# Side-chain edits in a minibinder against a Roseateles acetyltransferase

An exposed leucine, lying between two glutamines on a helix, marks the binding site on this GNAT family N-acetyltransferase from Roseateles. The binder is a 77-residue miniprotein with an N-terminal loop and two main helices. All structures here are computational models, so every effect on binding is a prediction, not a measurement.

Target sequence: MKTITIRLLTLADCPALLDFETRNRGWFEQHVAPRGEAFYSQAGVLQHIAELLAAHAQGRGFPGLLLDETGLIIGRINLKDMDLQTGVAELGYRLDQDRVGAGLATAAVRQMKALAQRQLGLQRLDAVVSPANPASARVLQKCGFERLDPAASAALQRGDSPLIAYRCRLDRPAD

Starting binder sequence: SDPPKLTIAQVYELQEDVVDDATRKIKRLEKRLRNPGEDGGKDTPEQLIAKIEKTKRDKVMLLRLLKVELILAKARS

Folding the sequences together gives this model.
Amino acid sequence: MKTITIRLLTLADCPALLDFETRNRGWFEQHVAPRGEAFYSQAGVLQHIAELLAAHAQGRGFPGLLLDETGLIIGRINLKDMDLQTGVAELGYRLDQDRVGAGLATAAVRQMKALAQRQLGLQRLDAVVSPANPASARVLQKCGFERLDPAASAALQRGDSPLIAYRCRLDRPAD
Amino acid sequence: SDPPKLTIAQVYELQEDVVDDATRKIKRLEKRLRNPGEDGGKDTPEQLIAKIEKTKRDKVMLLRLLKVELILAKARS
């Protein structure tokens, strides 16, 4: 069984993150909006990291890296729009094209659920998935996310592309 | 696994990239201010000025963060 770990992104990850994002650029752009050319530089990635870490310091997000057993970046798994008062955040992830497989993504989402509940005290995770990426929908469903109705999905839309919203409650003890 | 640590050379390279990127971006924004309506963009002069100021602030913040990284890298050498 391959071991993966999740840790917080740091400024020192800038060169490795640039490499990860650059080698997967074509793959990611098949399913998500392009970041733009300015992002794919050391300065662009460094600014991206600094913004994520500022949000993290304010309790508004958790920019996670997925690492393999050798410490190589093989993906990202993030919490964003985090609100510690309501206990809600939006989960997103992306994997190295060469590492795509149902077991790896499922393991990563399960680890982030545990981190979100146990370390961050979150009570609910939302996620949005492009209709063009049914594999991500299956991963979320395996991890206990449920598809939201159209009205709730509309509240989570971003940009012009339609997205399908999913939600997972991070359980509390029953009464 | 532990986060990576930047070498002194890597920090100098990042500092150089930050300065070069900010310089190019500011020059492009200043050109757009001097030539309104020619860039196909929808920014007002006020929005262009705000973008220039944000670029300057972002540059200062990044260089400050990299100065800390440089101190740490030198302490490890």
């Amino acid at each position: 069984m391959k071991t993966i770990t999740i840790r917080l992104l740091t400024l020192a990850d800038c060169p490795a993150l640039l490499d990860f994002e650059t080698r997967n650029r074509g793959w990611f752009e098949q399913h998500v909006a392009p970041r733009g050319e300015a992002f794919y530089s050391q300065a662009g990635v460094l600014q991206h990291i600094a913004e994520l870490l500022a949000a993290h310091a304010q309790g508004r997000g958790f920019p996670g890296l997925l690492l393999d057993e050798t410490g190589l970046i093989i993906g990202r798994i993030n919490l964003k729009d985090m609100d510690l008062q309501t206990g809600v955040a939006e989960l997103g992830y992306r994997l190295d094209q060469d590492r795509v497989g149902a077991g790896l993504a499922t393991a990563a989402v399960r680890q982030m659920k545990a981190l979100a509940q146990r370390q961050l005290g979150l009570q609910r995770l939302d996620a949005v998935v492009s209709p063009a990426n049914p594999a991500s929908a299956r991963v979320l469903q395996k991890c206990g996310f449920e598809r939201l109705d159209p009205a709730a999905s509309a509240a989570l839309q971003r940009g012009d592309s339609p997205l399908i919203a999913y939600r997972c409650r991070l359980d509390r003890p029953a009464d | 696994s532990d986060p990576p640590k930047l070498t002194i050379a890597q920090v100098y390279e990042l500092q150089e990239d930050v300065v070069d990127d900010a310089t190019r971006k500011i020059k492009r924004l200043e050109k757009r201010l001097r030539n309104p309506g020619e860039d196909g963009g929808k920014d007002t002069p006020e929005q262009l000025i705000a973008k220039i100021e944000k670029t300057k602030r972002d540059k200062v913040m990044l260089l400050r963060l990299l100065k800390v990284e440089l101190i740490l890298a030198k302490a490890r050498s």

Initially, the binder's loop lies across target R7, T10, A12 and D13. Its first helix meets target Q42 and A43, and its second meets target L11, L46 and Q47. Each step makes one binder edit and compares it with the reference, the best design so far.

## 1. E16→K

E16→K, in the first helix, is predicted to be tolerated, with no appreciable change. Neither glutamate nor lysine makes steady contact with the target, which probably explains why reversing the charge matters so little. The starting design remains the reference.

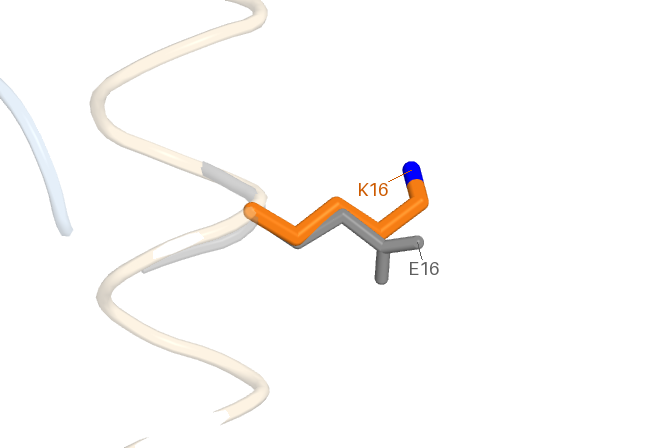
E16→K, with no target residue near enough to draw; close-ups show the old side chain in gray, the new in orange and target residues in blue. Throughout, dashed lines are the polar contacts of just the one model drawn; the description keeps to bonds found in a majority of the models.

## 2. R28→K

Also in the first helix, R28→K is predicted to be neutral and is not retained. Both side chains are positive, and neither holds a target contact. Elsewhere, binder D17 loses its hydrogen bond to target Q42 at no evident cost.

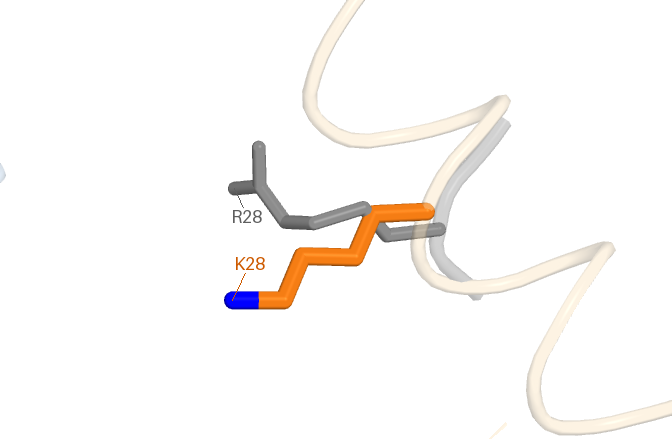
R28→K, with no target residue close enough to draw.

## 3. D2→W

The loop edit D2→W is predicted to be severely damaging and is discarded. A small acid gives way to a large aromatic ring, yet each only grazes target R7. The contacts do not explain the loss.

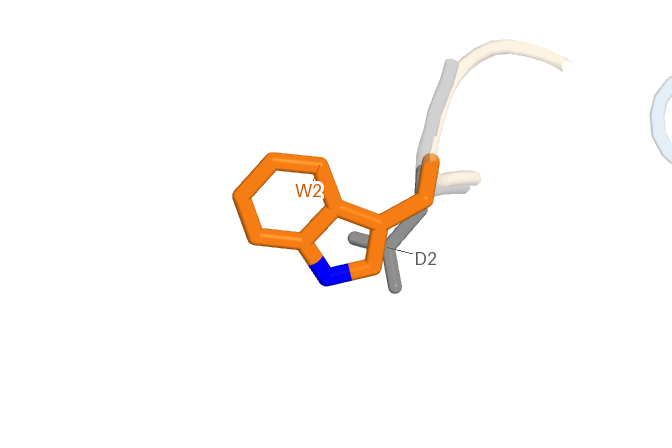
D2→W, with no target residue within drawing range.

## 4. P4→Q

For P4→Q, in the same loop, the predicted effect is strongly damaging. Proline rests against target A12 and D13, whereas glutamine keeps only A12. Binder P3 also loses target R7, and the bond from binder D17 to target Q42 disappears. Proline restricts the backbone and may hold the loop in a shape that fits, so it stays.

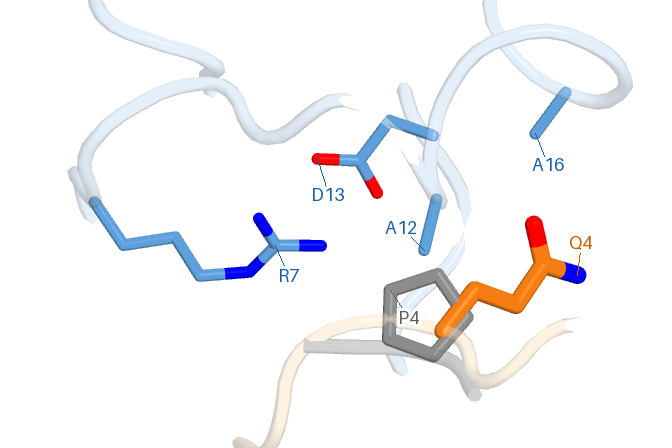
P4→Q beside target R7, A12, D13 and A16.

## 5. P4→L

P4→L is likewise predicted to be highly damaging and is dropped. Leucine keeps target D13 but gives up A12, and binder P3 and D17 suffer the same losses as with glutamine. Since polar and nonpolar replacements both fare badly, proline's rigid shape probably matters more than its hydrophobicity.

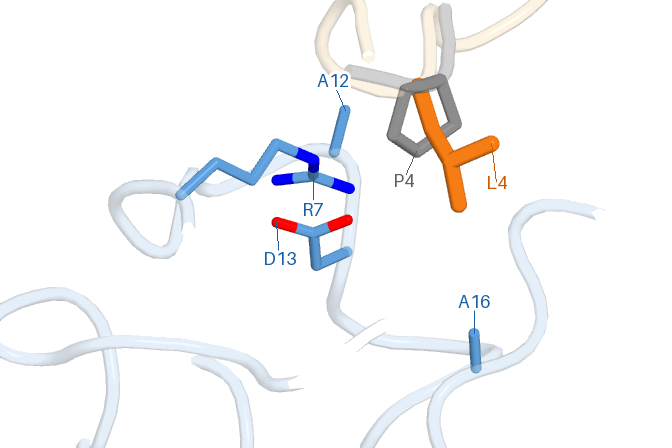
P4→L beside target R7, A12, D13 and A16.

## 6. L14→F

In the first helix, L14→F is predicted to be advantageous. Leucine packs only against target Q42, while phenylalanine also reaches target C14, P15 and L46. The broad ring appears to cover a largely nonpolar patch that leucine cannot span. Although binder L66 loses its contact with target L46, this design becomes the reference.

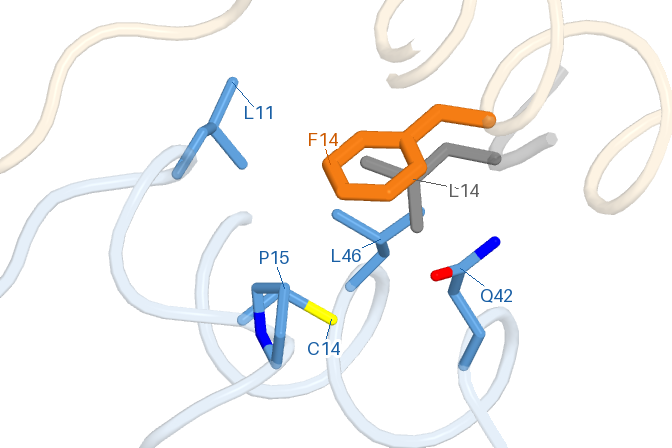
L14→F with target L11, C14, P15, Q42 and L46.

## 7. L62→Y

L62→Y, in the second helix, is predicted to be damaging. Leucine sits against target L46, but tyrosine lies on target Q47 and A50 instead. Binder F14, D21 and D58 lose their contacts with target P15, A43 and Q47, respectively.

There are gains too: binder E13 hydrogen-bonds to target Q42, while binder D17 and V18 meet target A43 and L46. The ring seems to rearrange the interface without improving its fit, and L62 is kept.

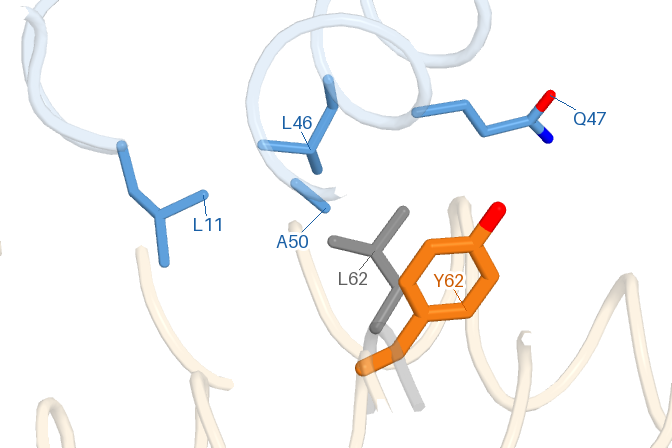
L62→Y near target L11, L46, Q47 and A50.

## 8. L65→F

One turn along that helix, L65→F is predicted to be tolerated, performing about as well as the reference. Phenylalanine keeps leucine's contacts with target L11 and A50 and extends to target L53 and A54. Binder M61 also gains target A50 and E51. There appears to be room for a ring, but the extra packing brings no clear benefit and the edit is not adopted.

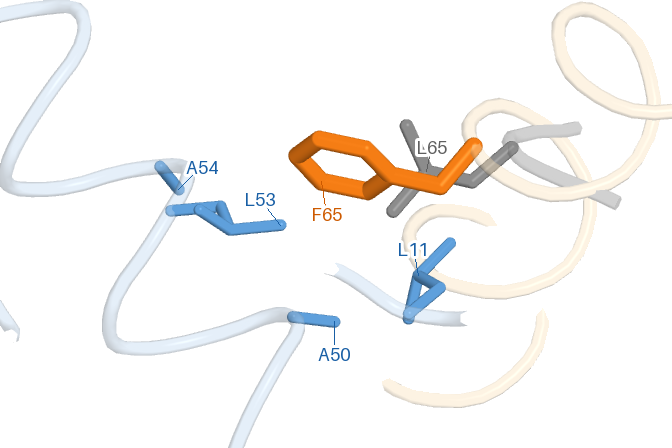
L65→F with target L11, A50, L53 and A54.

## 9. L62→F

The prediction for L62→F is severely damaging. Like tyrosine, phenylalanine trades target L46 for Q47 and A50, while binder F14 again loses target P15 and binder D58 loses target Q47. The shared pattern points to the ring, more than tyrosine's hydroxyl, as the likely problem. Leucine stays.

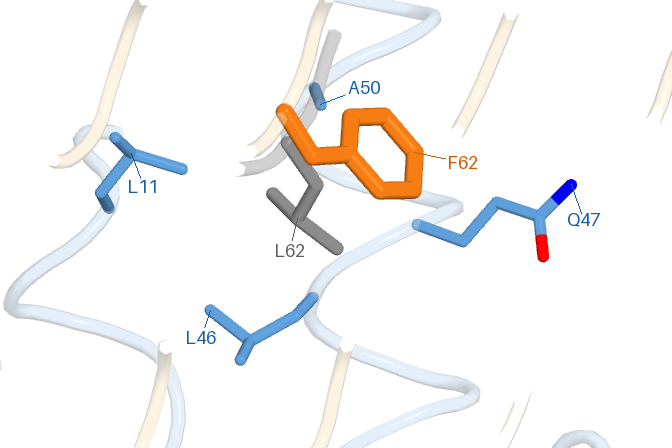
L62→F near target L11, L46, Q47 and A50.

## 10. E69→D

Shortening an acid in the second helix, E69→D, is predicted to be very damaging. Both side chains barely brush target L11, and the only other change is a new contact between binder M61 and target A50. Aspartate favors helices less than glutamate does, but the contacts themselves offer no explanation. The reference stands.

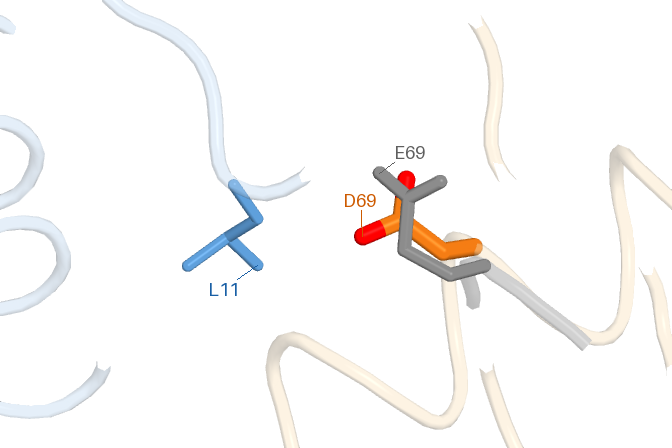
E69→D next to target L11.

## 11. L6→G

Back in the loop, L6→G is predicted to be strongly damaging and is set aside. Leucine packs against target A12, whereas the glycine variant cannot be placed reliably on the target. Removing the side chain probably both takes away a nonpolar anchor and loosens the loop.

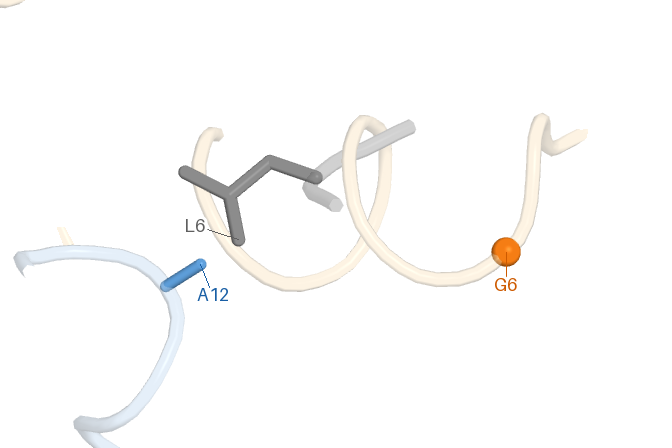
L6→G near target A12, with the variant overlaid on the earlier design's pose.

## 12. L65→I

L65→I is predicted to be tolerated, with essentially no gain or loss. Isoleucine only skims target L11 and A50, where leucine packs, while binder P4 and L6 pick up target R7 and L11, respectively. Together with L65→F, this suggests that the position accepts varied hydrophobic shapes. The reference keeps leucine.

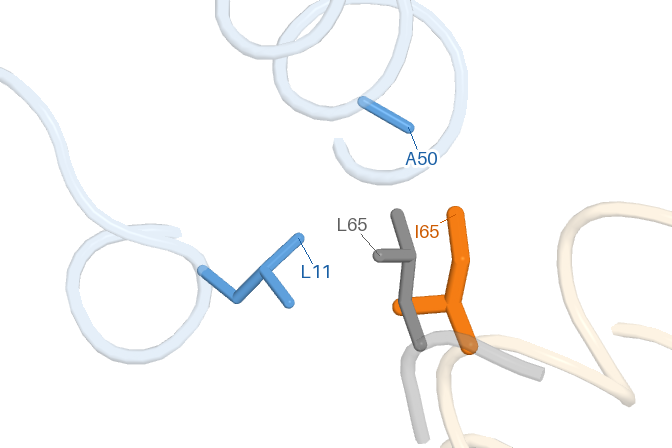
L65→I with target L11 and A50.

## 13. L6→F

The loop edit L6→F is predicted to be advantageous. Phenylalanine preserves leucine's contact with target A12 and adds target L11, and binder L66 regains target L46. A larger nonpolar side chain plausibly seats the loop more firmly, consistent with the result for glycine. The new reference carries both F6 and F14.

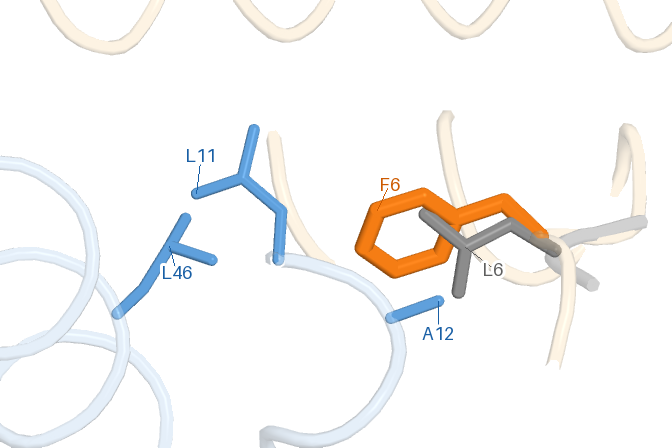
L6→F with target L11, A12 and L46.

## 14. E69→M

E69→M is predicted to be highly damaging and is not carried forward. Glutamate makes only glancing contact with target L11, yet with methionine no dependable binding pose emerges. Aspartate keeps the charge and methionine suits a helix, so neither property alone seems sufficient. Why glutamate is preferred remains unclear.

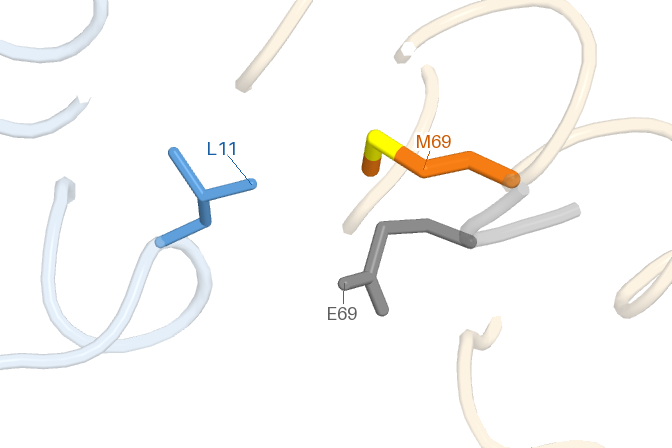
E69→M near target L11, with the variant overlaid on the earlier design's pose.

## 15. F14→Y

Adding a hydroxyl through F14→Y is predicted to be damaging. Tyrosine retains phenylalanine's packing against target C14, P15, Q42 and L46, and even forms a hydrogen bond to Q42. That bond may not repay the cost of stripping water from a hydroxyl in a mostly nonpolar patch. F14 is retained.

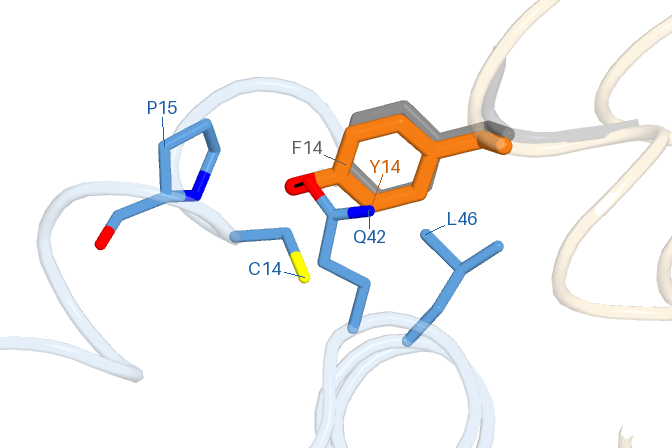
F14→Y with target C14, P15, Q42 and L46.

## The final design and what the target favors

The best design combines L14→F and L6→F. It is predicted to bind far better than the start, and its interface is modeled with confidence.

Final binder sequence: SDPPKFTIAQVYEFQEDVVDDATRKIKRLEKRLRNPGEDGGKDTPEQLIAKIEKTKRDKVMLLRLLKVELILAKARS

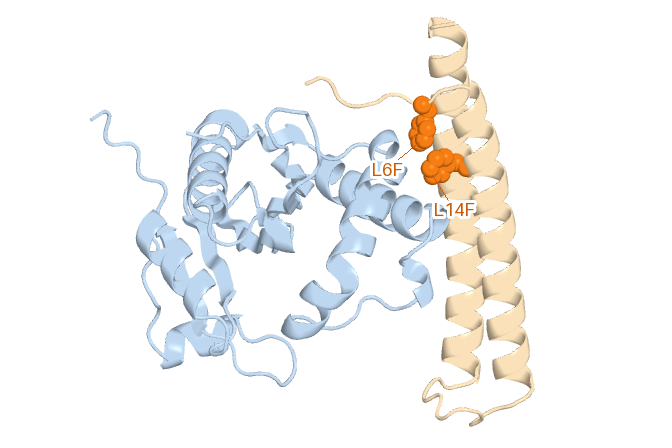
The final complex, with the target in pale blue, the binder in pale orange and the side chains that differ from the start as orange spheres.

The predictions favor phenylalanine at binder position 14, covering target C14, P15, Q42 and L46, and at position 6, against target L11 and A12. They favor leucine at binder position 62, on target L46 and Q47, and proline at position 4, on target A12 and D13. Binder position 65, beside target L11, accepts leucine, isoleucine or phenylalanine, and positions 16 and 28 tolerate lysine.

Other modeled contacts are untested by edits. Binder P3 packs against target R7 and T10, binder D21 against target A43, and binder L66 against target L46. Binder D17 and D58 hydrogen-bond to target Q42 and Q47, respectively. Binder K54 forms a salt bridge with target E51, which also lies near the like charge of binder D58.

In the binder, the predictions argue against aromatic rings at position 62, tyrosine at 14, glycine at 6, and glutamine or leucine at 4. They also favor leaving D2 and E69 in place, although both scarcely touch the target.